Designing a minibinder against chorismate--pyruvate lyase

The target is chorismate--pyruvate lyase from Mycobacterium.

Target sequence: MTRTMLSDIDIRELDRDLQILLATNGTLTRILKIIADDEIVVEIINQQIHPTAPEIPDLERLPDSRILQRQTILKGLSSGEEFIAAEALIAMDLLPTAILRKLTETDHPIGELMVASCLEVFKETAEIWEGELPDWLVSTSERKSPAHAIARRYHMIVDGQSVIVLTEHFLPAFFAAALCGIGQANATPGAK

Starting binder: SFSIEQLRVMIALTDEDLQYAKEKLAEAENADDPDEDKIKRYEKEVENLENLLTLLVTRYQMKQ

Folding the sequences together gives this model.
């Protein structure tokens, strides 16, 4: 999947409201409730346990562990409007059993579950890019070409180790204005 | 586009998060056996929340 990484300069040229959303660090569900004026629900699209970390770029930082891969859509309860497609890669062997049970038995957003835990969790600065939506996000037959979206990925750190990698795609049906012009600019970071 | 009322709510929430992060930073700095990695991570969290608050306040002022 091809990505165009966004520099700090590129981010400052985005729609200002999108800049605010990208700067939120792990409270996205709370902010979505405010902007949508709706409750936010999680739809689980796919969930799979890998016996070891898959060989995927950007996963090298996850510890050797069973990996829970969870693919979800955050949407408005009343409107049904889809805001975020999210993928979490969770190092299961590094988390307390109680947290793992809640992850598997409920459909709560992972960020909220981690906040409710006794764990001291840190969220690293996100990588941000523009690119095609992931293959696992099945679109209706009405879409004939790949959609593009702004995405961010960050690590959740517990005891100095990355235990979760979260990727969030800002879905273009709601965030379409933010997609205009991103790929048109001069490509070189810092070289304007 | 965010309304003035939406921005006010986001500012209040971000300010609460910032105050909590500052409290956690102070606790980490004053611990009997300070953990430098923890201190650096809370310092970064405070910085990130201050940046977010600046974006929000600037956007709010532009809409008044």

Every structure and every change in binding described here is computed rather than measured.

Trial 1. How would you tag the binder variant Arg41→Asn + Arg59→Gln: better, worse or tie? Result: Predicted to be far worse. Binder position 41 loses its salt bridge to target Glu124 and its contact with Ile157, while position 59 loses target Asp17 and Ile20. The shorter, neutral side chains probably cannot replace arginine's combination of charge and reach. The starting design remains the running best.

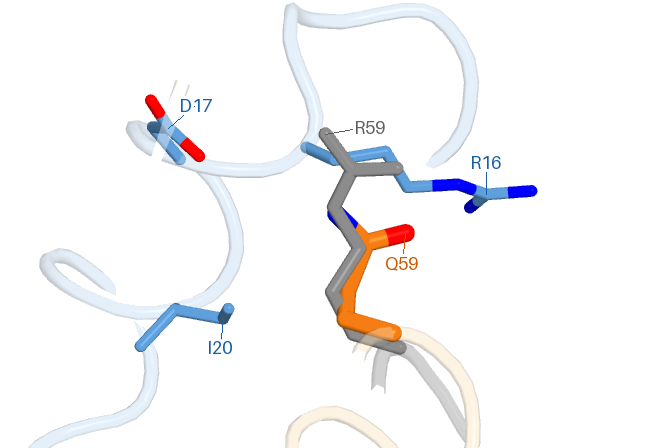
Arg59→Gln near target Arg16, Asp17 and Ile20, with the old side chain gray, the new one orange and target residues blue. Here and below, any dashes link polar atoms that lie close in one sampled model; the text goes by what most predictions agree on, which may be fewer bonds.

Trial 2. If Val9→Lys + Glu45→Met were made, would you call the binder stronger or weaker? Result: Stronger, by prediction. Lys9 keeps valine's contact with target Ile34. Met45 settles against target Phe122, which glutamate only grazed, and binder Met10 gains target Ile35. A nonpolar neighbor plausibly suits the phenylalanine ring, though neither swap is tested alone. Both carry forward.

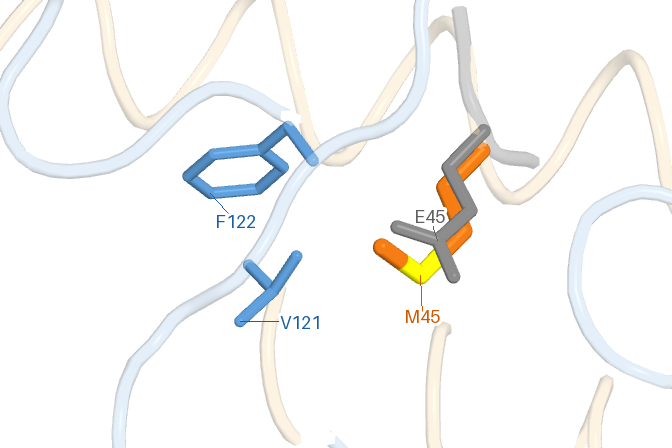
Glu45→Met beside target Val121 and Phe122.

Trial 3. Would you expect Phe2→Leu + Asp17→Ile + Arg41→Tyr + Leu56→Pro to loosen this binder's hold? Result: Yes, the modelled hold loosens greatly. The variant cannot be placed reliably, so its contacts are unknown. Isoleucine cannot keep binder Asp17's salt bridge to target Arg30, and proline may disrupt the second helix where it meets target Ile20.

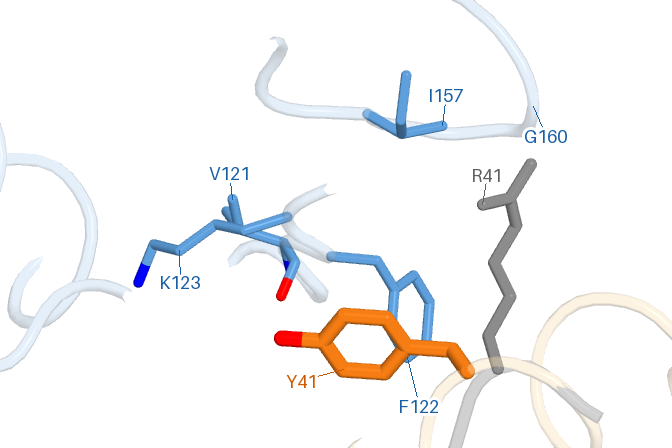
Arg41→Tyr, with the variant laid onto the earlier pose, near target Phe122 and Ile157.

Trial 4. Would Lys38→His + Met62→Glu hurt how this binder sticks? Result: No, it is predicted to help. His38 trades a salt bridge with target Glu120 for a hydrogen bond and also reaches Phe122. Glu62 forms a salt bridge with target Arg16, where methionine merely rested against it. Either change could explain the gain, and both join the running best.

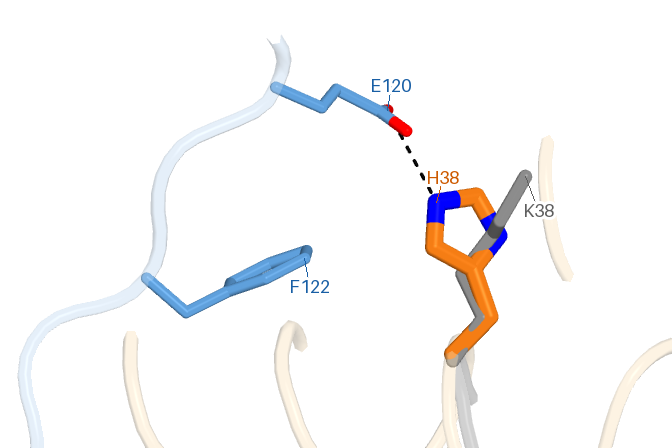
Lys38→His beside target Glu120 and Phe122.

Trial 5. Is Leu56→Trp + Glu62→Asp better, worse or a tie? Result: Far worse in the prediction. Asp62 keeps the salt bridge to target Arg16, and Trp56 touches target Leu21 as well as Ile20. However, binder Phe2 and Leu52 both lose target Ile20, and binder His38 no longer lies against target Glu120. The bulky ring may crowd its neighbors.

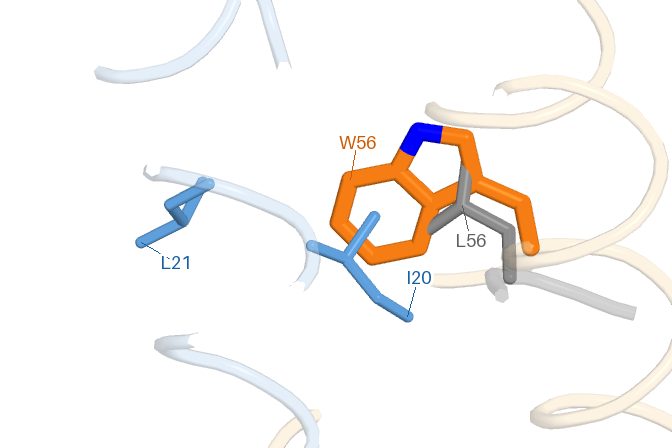
Leu56→Trp beside target Ile20 and Leu21.

Trial 6. Would Gln6→Tyr + Arg41→Val + Asn51→Leu + Leu52→Thr make a stronger or weaker binder? Result: Predicted to be much weaker. In the running best, Gln6 meets target Ile34 and Ile35, Arg41 covers target Phe122 and Ile157, and Leu52 covers target Ile20 and Ala23, while Asn51 is peripheral. No trustworthy pose emerges for the variant, perhaps because several patches are disturbed at once.

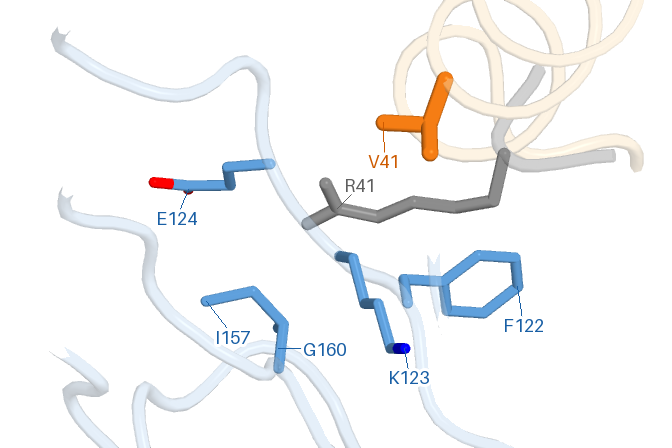
Arg41→Val near target Phe122, Glu124 and Ile157.

Trial 7. Would you expect Phe2→Arg + Leu56→Met to loosen the hold? Result: Yes, the computed hold loosens sharply. Phe2 nestles among target Asp17, Ile20, Leu21 and Ile35, whereas Arg2 finds no lasting partner. Met56 retains target Ile20, but binder Arg59 loses it. A charged side chain seems poorly suited to this largely hydrophobic patch.

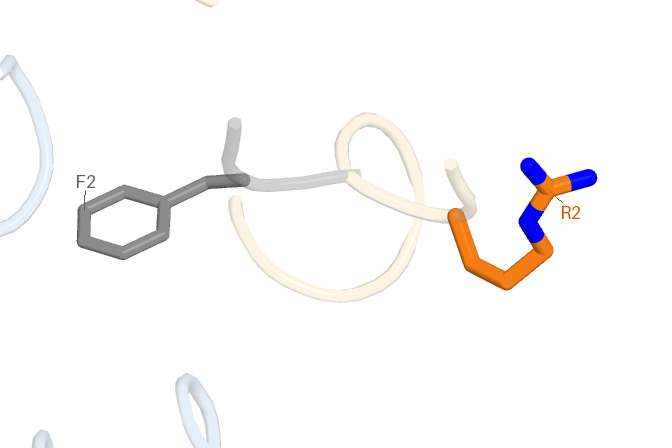
Phe2→Arg, with the old binder laid onto the new pose and no target residue close enough to draw.

Trial 8. Would Ser1→Thr + Asp17→Tyr + Arg41→Lys + Lys44→Leu hurt binding? Result: Yes, it is predicted to hurt. Thr1 stays marginal, and Tyr17 replaces the salt bridge to target Arg30 with a hydrogen bond and packing. Lys41 leaves target Phe122 and Ile157 for Glu120. Leu44 picks up target Phe122, but binder His38 loses it and binder Tyr42 loses target Glu120. The new contacts apparently fail to repay the losses.

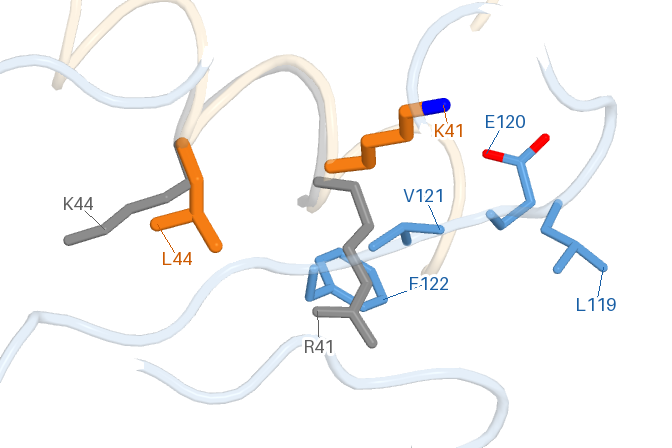
Arg41→Lys + Lys44→Leu near target Glu120 and Phe122, with the old binder laid onto the new pose.

Trial 9. Which tag fits Ser1→Glu + Phe2→Met: better, worse or tie? Result: Far worse, as modelled. Glu1 only brushes target Asp17. Met2 keeps most of phenylalanine's partners but misses target Leu21, while binder Met10 and Leu55 lose target Ile35 and Ile20, respectively. A flexible chain may fill this site less well than a ring, and Glu1 may repel the nearby aspartate.

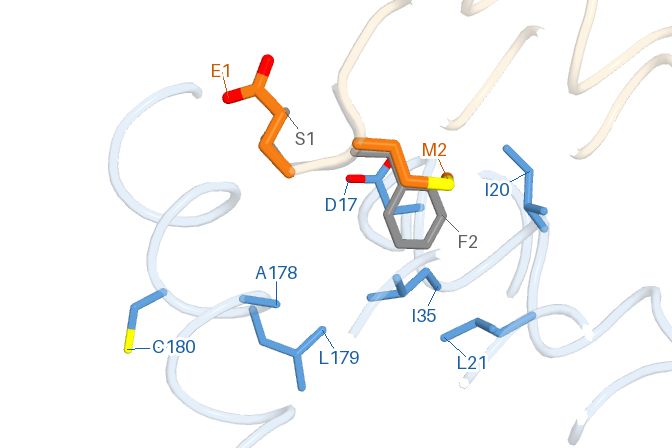
Ser1→Glu + Phe2→Met near target Asp17, Ile20, Leu21 and Ile35.

Trial 10. With Glu29→Gln + His38→Arg + Leu52→Ala + Arg59→Gln, is the binder stronger or weaker? Result: Predicted to be weaker. Position 29 stays out of contact, and Arg38 gains a salt bridge to target Glu120 while leaving Phe122. Ala52 touches target Ala23 and Thr24 but not Ile20, and Gln59 loses target Arg16 and the Asp17 salt bridge. Thinner coverage of that target helix is a likely cost.

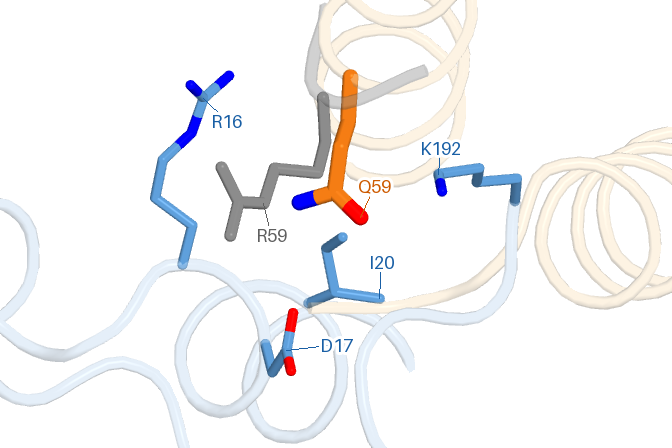
Arg59→Gln near target Arg16, Asp17, Ile20 and Lys192.

Trial 11. Should Phe2→Tyr + Asn48→Gly loosen the binder's hold? Result: Yes, the predicted hold is far looser. Tyr2 hydrogen-bonds to target Asp17 but leaves Leu21 and Ile35, and Gly48 loses a glancing contact with target Asn25. The binder shifts, its Glu16 replacing its Asp17 as the partner of target Arg30. The added hydroxyl may favor a more polar spot, and glycine may destabilize the helix.

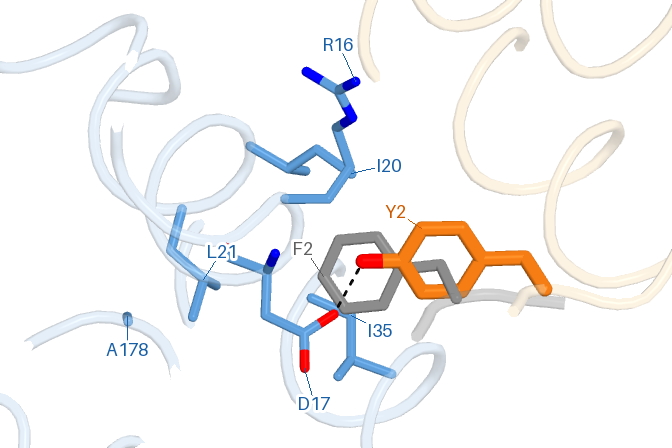
Phe2→Tyr near target Arg16, Asp17, Ile20, Leu21 and Ile35.

Trial 12. Would His38→Arg + Tyr42→Trp + Leu49→Asp + Arg59→Trp hurt how the binder sticks? Result: No, it is expected to help. Arg38 forms a salt bridge with target Glu120, Trp42 preserves tyrosine's contacts with target Glu120 and Phe122, and Asp49 adds a hydrogen bond to target Asn25. Trp59 gives up the salt bridge to target Asp17 but spreads across Arg16, Gln19 and Ile20. Together these gains seem to outweigh losses that include binder Phe2's contact with target Leu21. All four swaps join the running best.

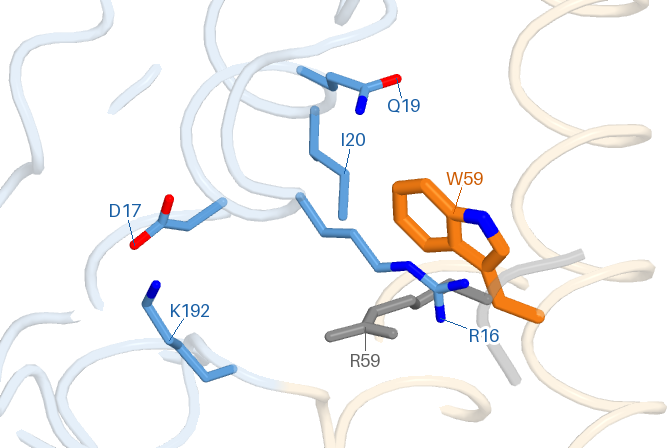
Arg59→Trp near target Arg16, Asp17, Gln19 and Ile20.

Trial 13. Would you tag Arg41→Val + Leu52→Phe as better, worse or a tie? Result: Computed to be far worse. Phe52 adds target Ile20 to leucine's contacts with Ala23 and Thr24. Val41 still touches target Phe122 but cannot bridge to Glu124, and binder Trp42 comes off that ring. These losses probably matter more than the extra packing.

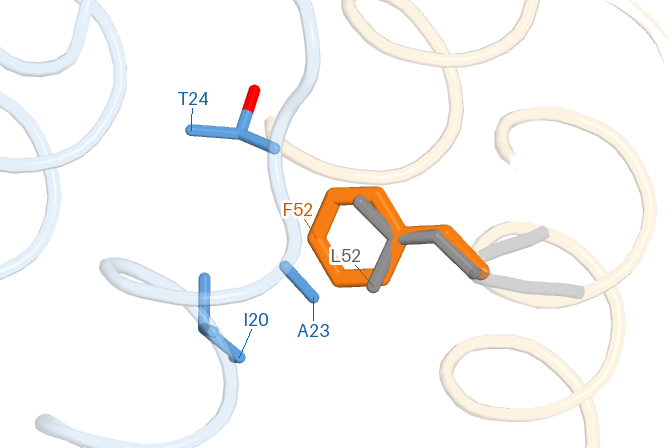
Leu52→Phe beside target Ile20, Ala23 and Thr24.

Trial 14. If Met10→Gln + Met45→Ala + Asp49→Tyr + Glu62→Arg were made, would binding be stronger or weaker? Result: Much weaker, by prediction. Gln10 keeps target Ile31 but loses Ile20 and Ile34. Ala45 and Tyr49 give up hydrogen bonds to target Asn25, and Ala45 scarcely reaches target Phe122. Reversing the charge at position 62 removes the salt bridge to target Arg16. The pose shifts and binder Phe2 sheds contacts, so the damage appears widespread.

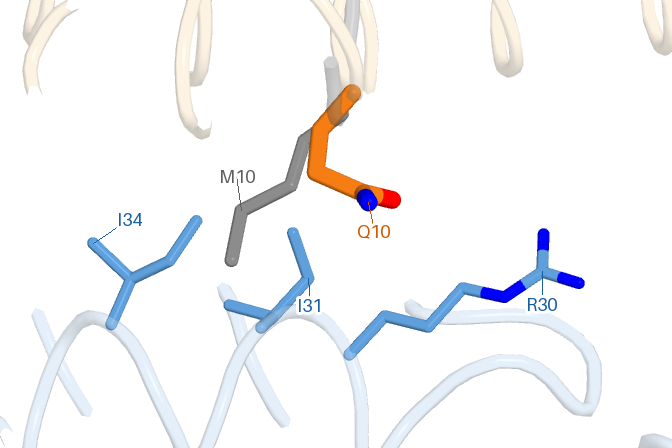
Met10→Gln near target Arg30, Ile31 and Ile34, with the old binder laid onto the new pose.

Trial 15. Would you expect Phe2→Tyr + Leu55→Glu to loosen the hold? Result: Yes, it is predicted to loosen. Tyr2 again hydrogen-bonds to target Asp17 and leaves Ile35. Position 55, previously marginal, gains a salt bridge to target Arg12, but binder Arg41 loses its bridge to target Glu124 and binder Met10 loses target Ile31. New polar bonds do not seem to compensate.

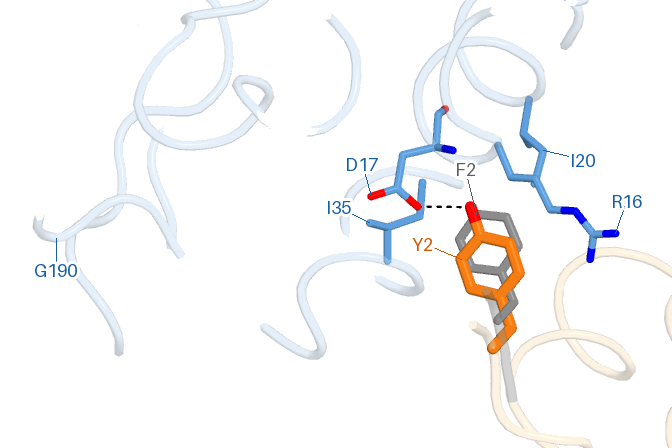
Phe2→Tyr near target Arg16, Asp17, Ile20 and Ile35.

Trial 16. Would Leu13→Met + Lys24→Val hurt binding? Result: Yes, it is predicted to hurt badly. Met13 keeps target Arg30 and reaches Ile31, which binder Met10 loses. Val24 cannot maintain lysine's salt bridge to target Glu120, and binder Arg41's bridge to target Glu124 also goes. Poorer charge pairing along this acidic stretch is a plausible cause.

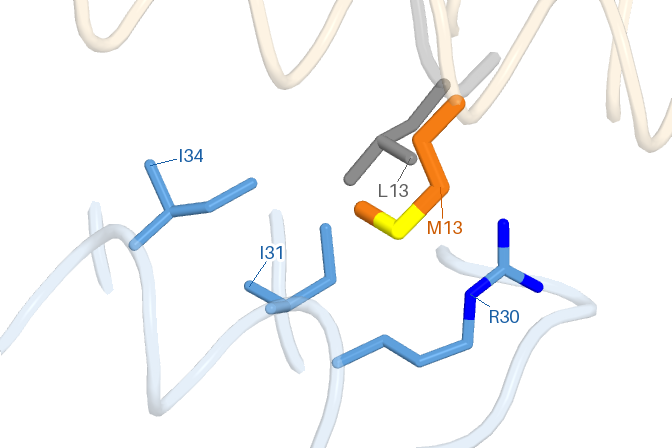
Leu13→Met beside target Arg30, Ile31 and Ile34.

Trial 17. How would you tag Leu13→Asn + Lys24→Ala: better, worse or tie? Result: Worse, as modelled. Asn13 hydrogen-bonds to target Arg30 and touches Ile31, which binder Met10 again loses. Ala24 drops the salt bridge to target Glu120, and binder Met45 leaves target Phe122. Polar contacts gained along the binder's first helix apparently do not make up the difference.

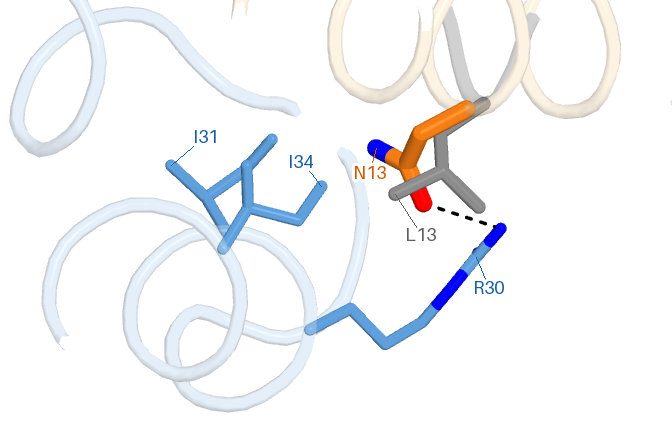
Leu13→Asn beside target Arg30, Ile31 and Ile34.

Trial 18. Would Gln6→Met + Leu13→Ala give a stronger or weaker binder? Result: Predicted to be far weaker. Met6 lies against target Ile34 and Ile35 but lacks glutamine's hydrogen bond to the Ile34 backbone. Ala13 still touches target Arg30. Farther away, binder Phe2 leaves target Arg16, binder Met10 leaves target Ile20, and binder Asp49 loses its bond to target Asn25. The local changes alone do not clearly explain so large a drop.

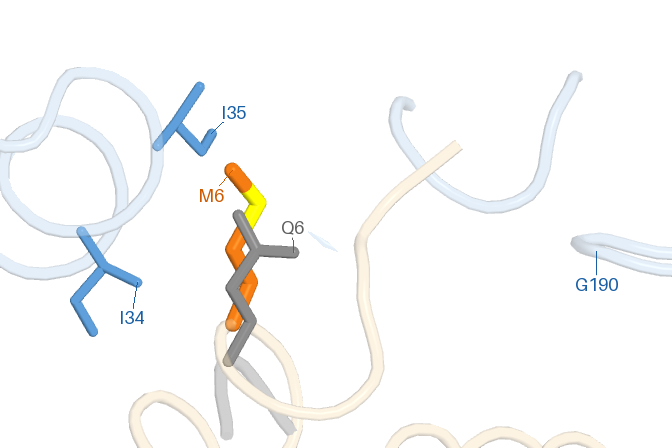
Gln6→Met beside target Ile34 and Ile35.

The overall best design comes from trial 12 and is predicted to bind far better than the start. It carries Val9→Lys + Lys38→Arg + Tyr42→Trp + Glu45→Met + Leu49→Asp + Arg59→Trp + Met62→Glu.

Final binder: SFSIEQLRKMIALTDEDLQYAKEKLAEAENADDPDEDRIKRWEKMVENDENLLTLLVTWYQEKQ

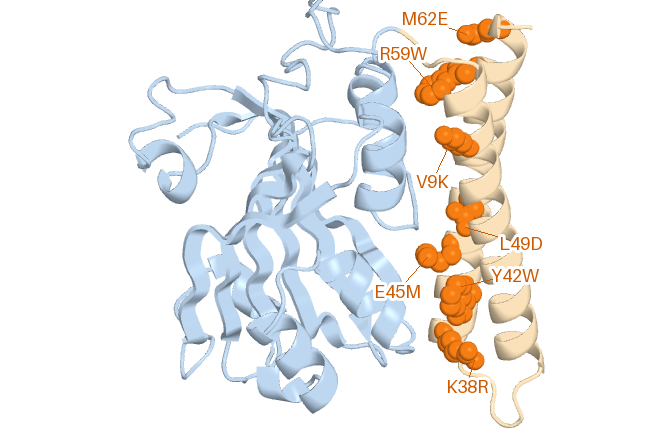
The final complex, with the target pale blue, the binder pale orange and side chains that differ from the start as orange spheres.

So what does this target want? Every trial combines swaps, so preferences at single positions are inferences. Over target Ile20, Ile31, Ile34 and Ile35, the predictions favor nonpolar cover from binder Phe2, Met10, Leu56 and Trp59, with Gln6 bonding to the target backbone. They also favor keeping leucine at binder positions 13 and 52, against target Arg30 and Ala23, respectively.

Around target Phe122, the predictions favor large packing side chains, binder Trp42 and Met45, bordered by positive charges: Lys24 and Arg38 for target Glu120, and Arg41 for target Glu124. Acidic side chains suit the other polar sites, with binder Asp17 facing target Arg30, binder Glu62 facing target Arg16, and binder Asp49 bonding to target Asn25.

The predictions disfavor variants that replace binder Phe2 or Arg41, even conservatively, remove the charge at position 24, or put proline or glycine in the second helix. An added contact tends to be a poor bargain when established ones disappear with it.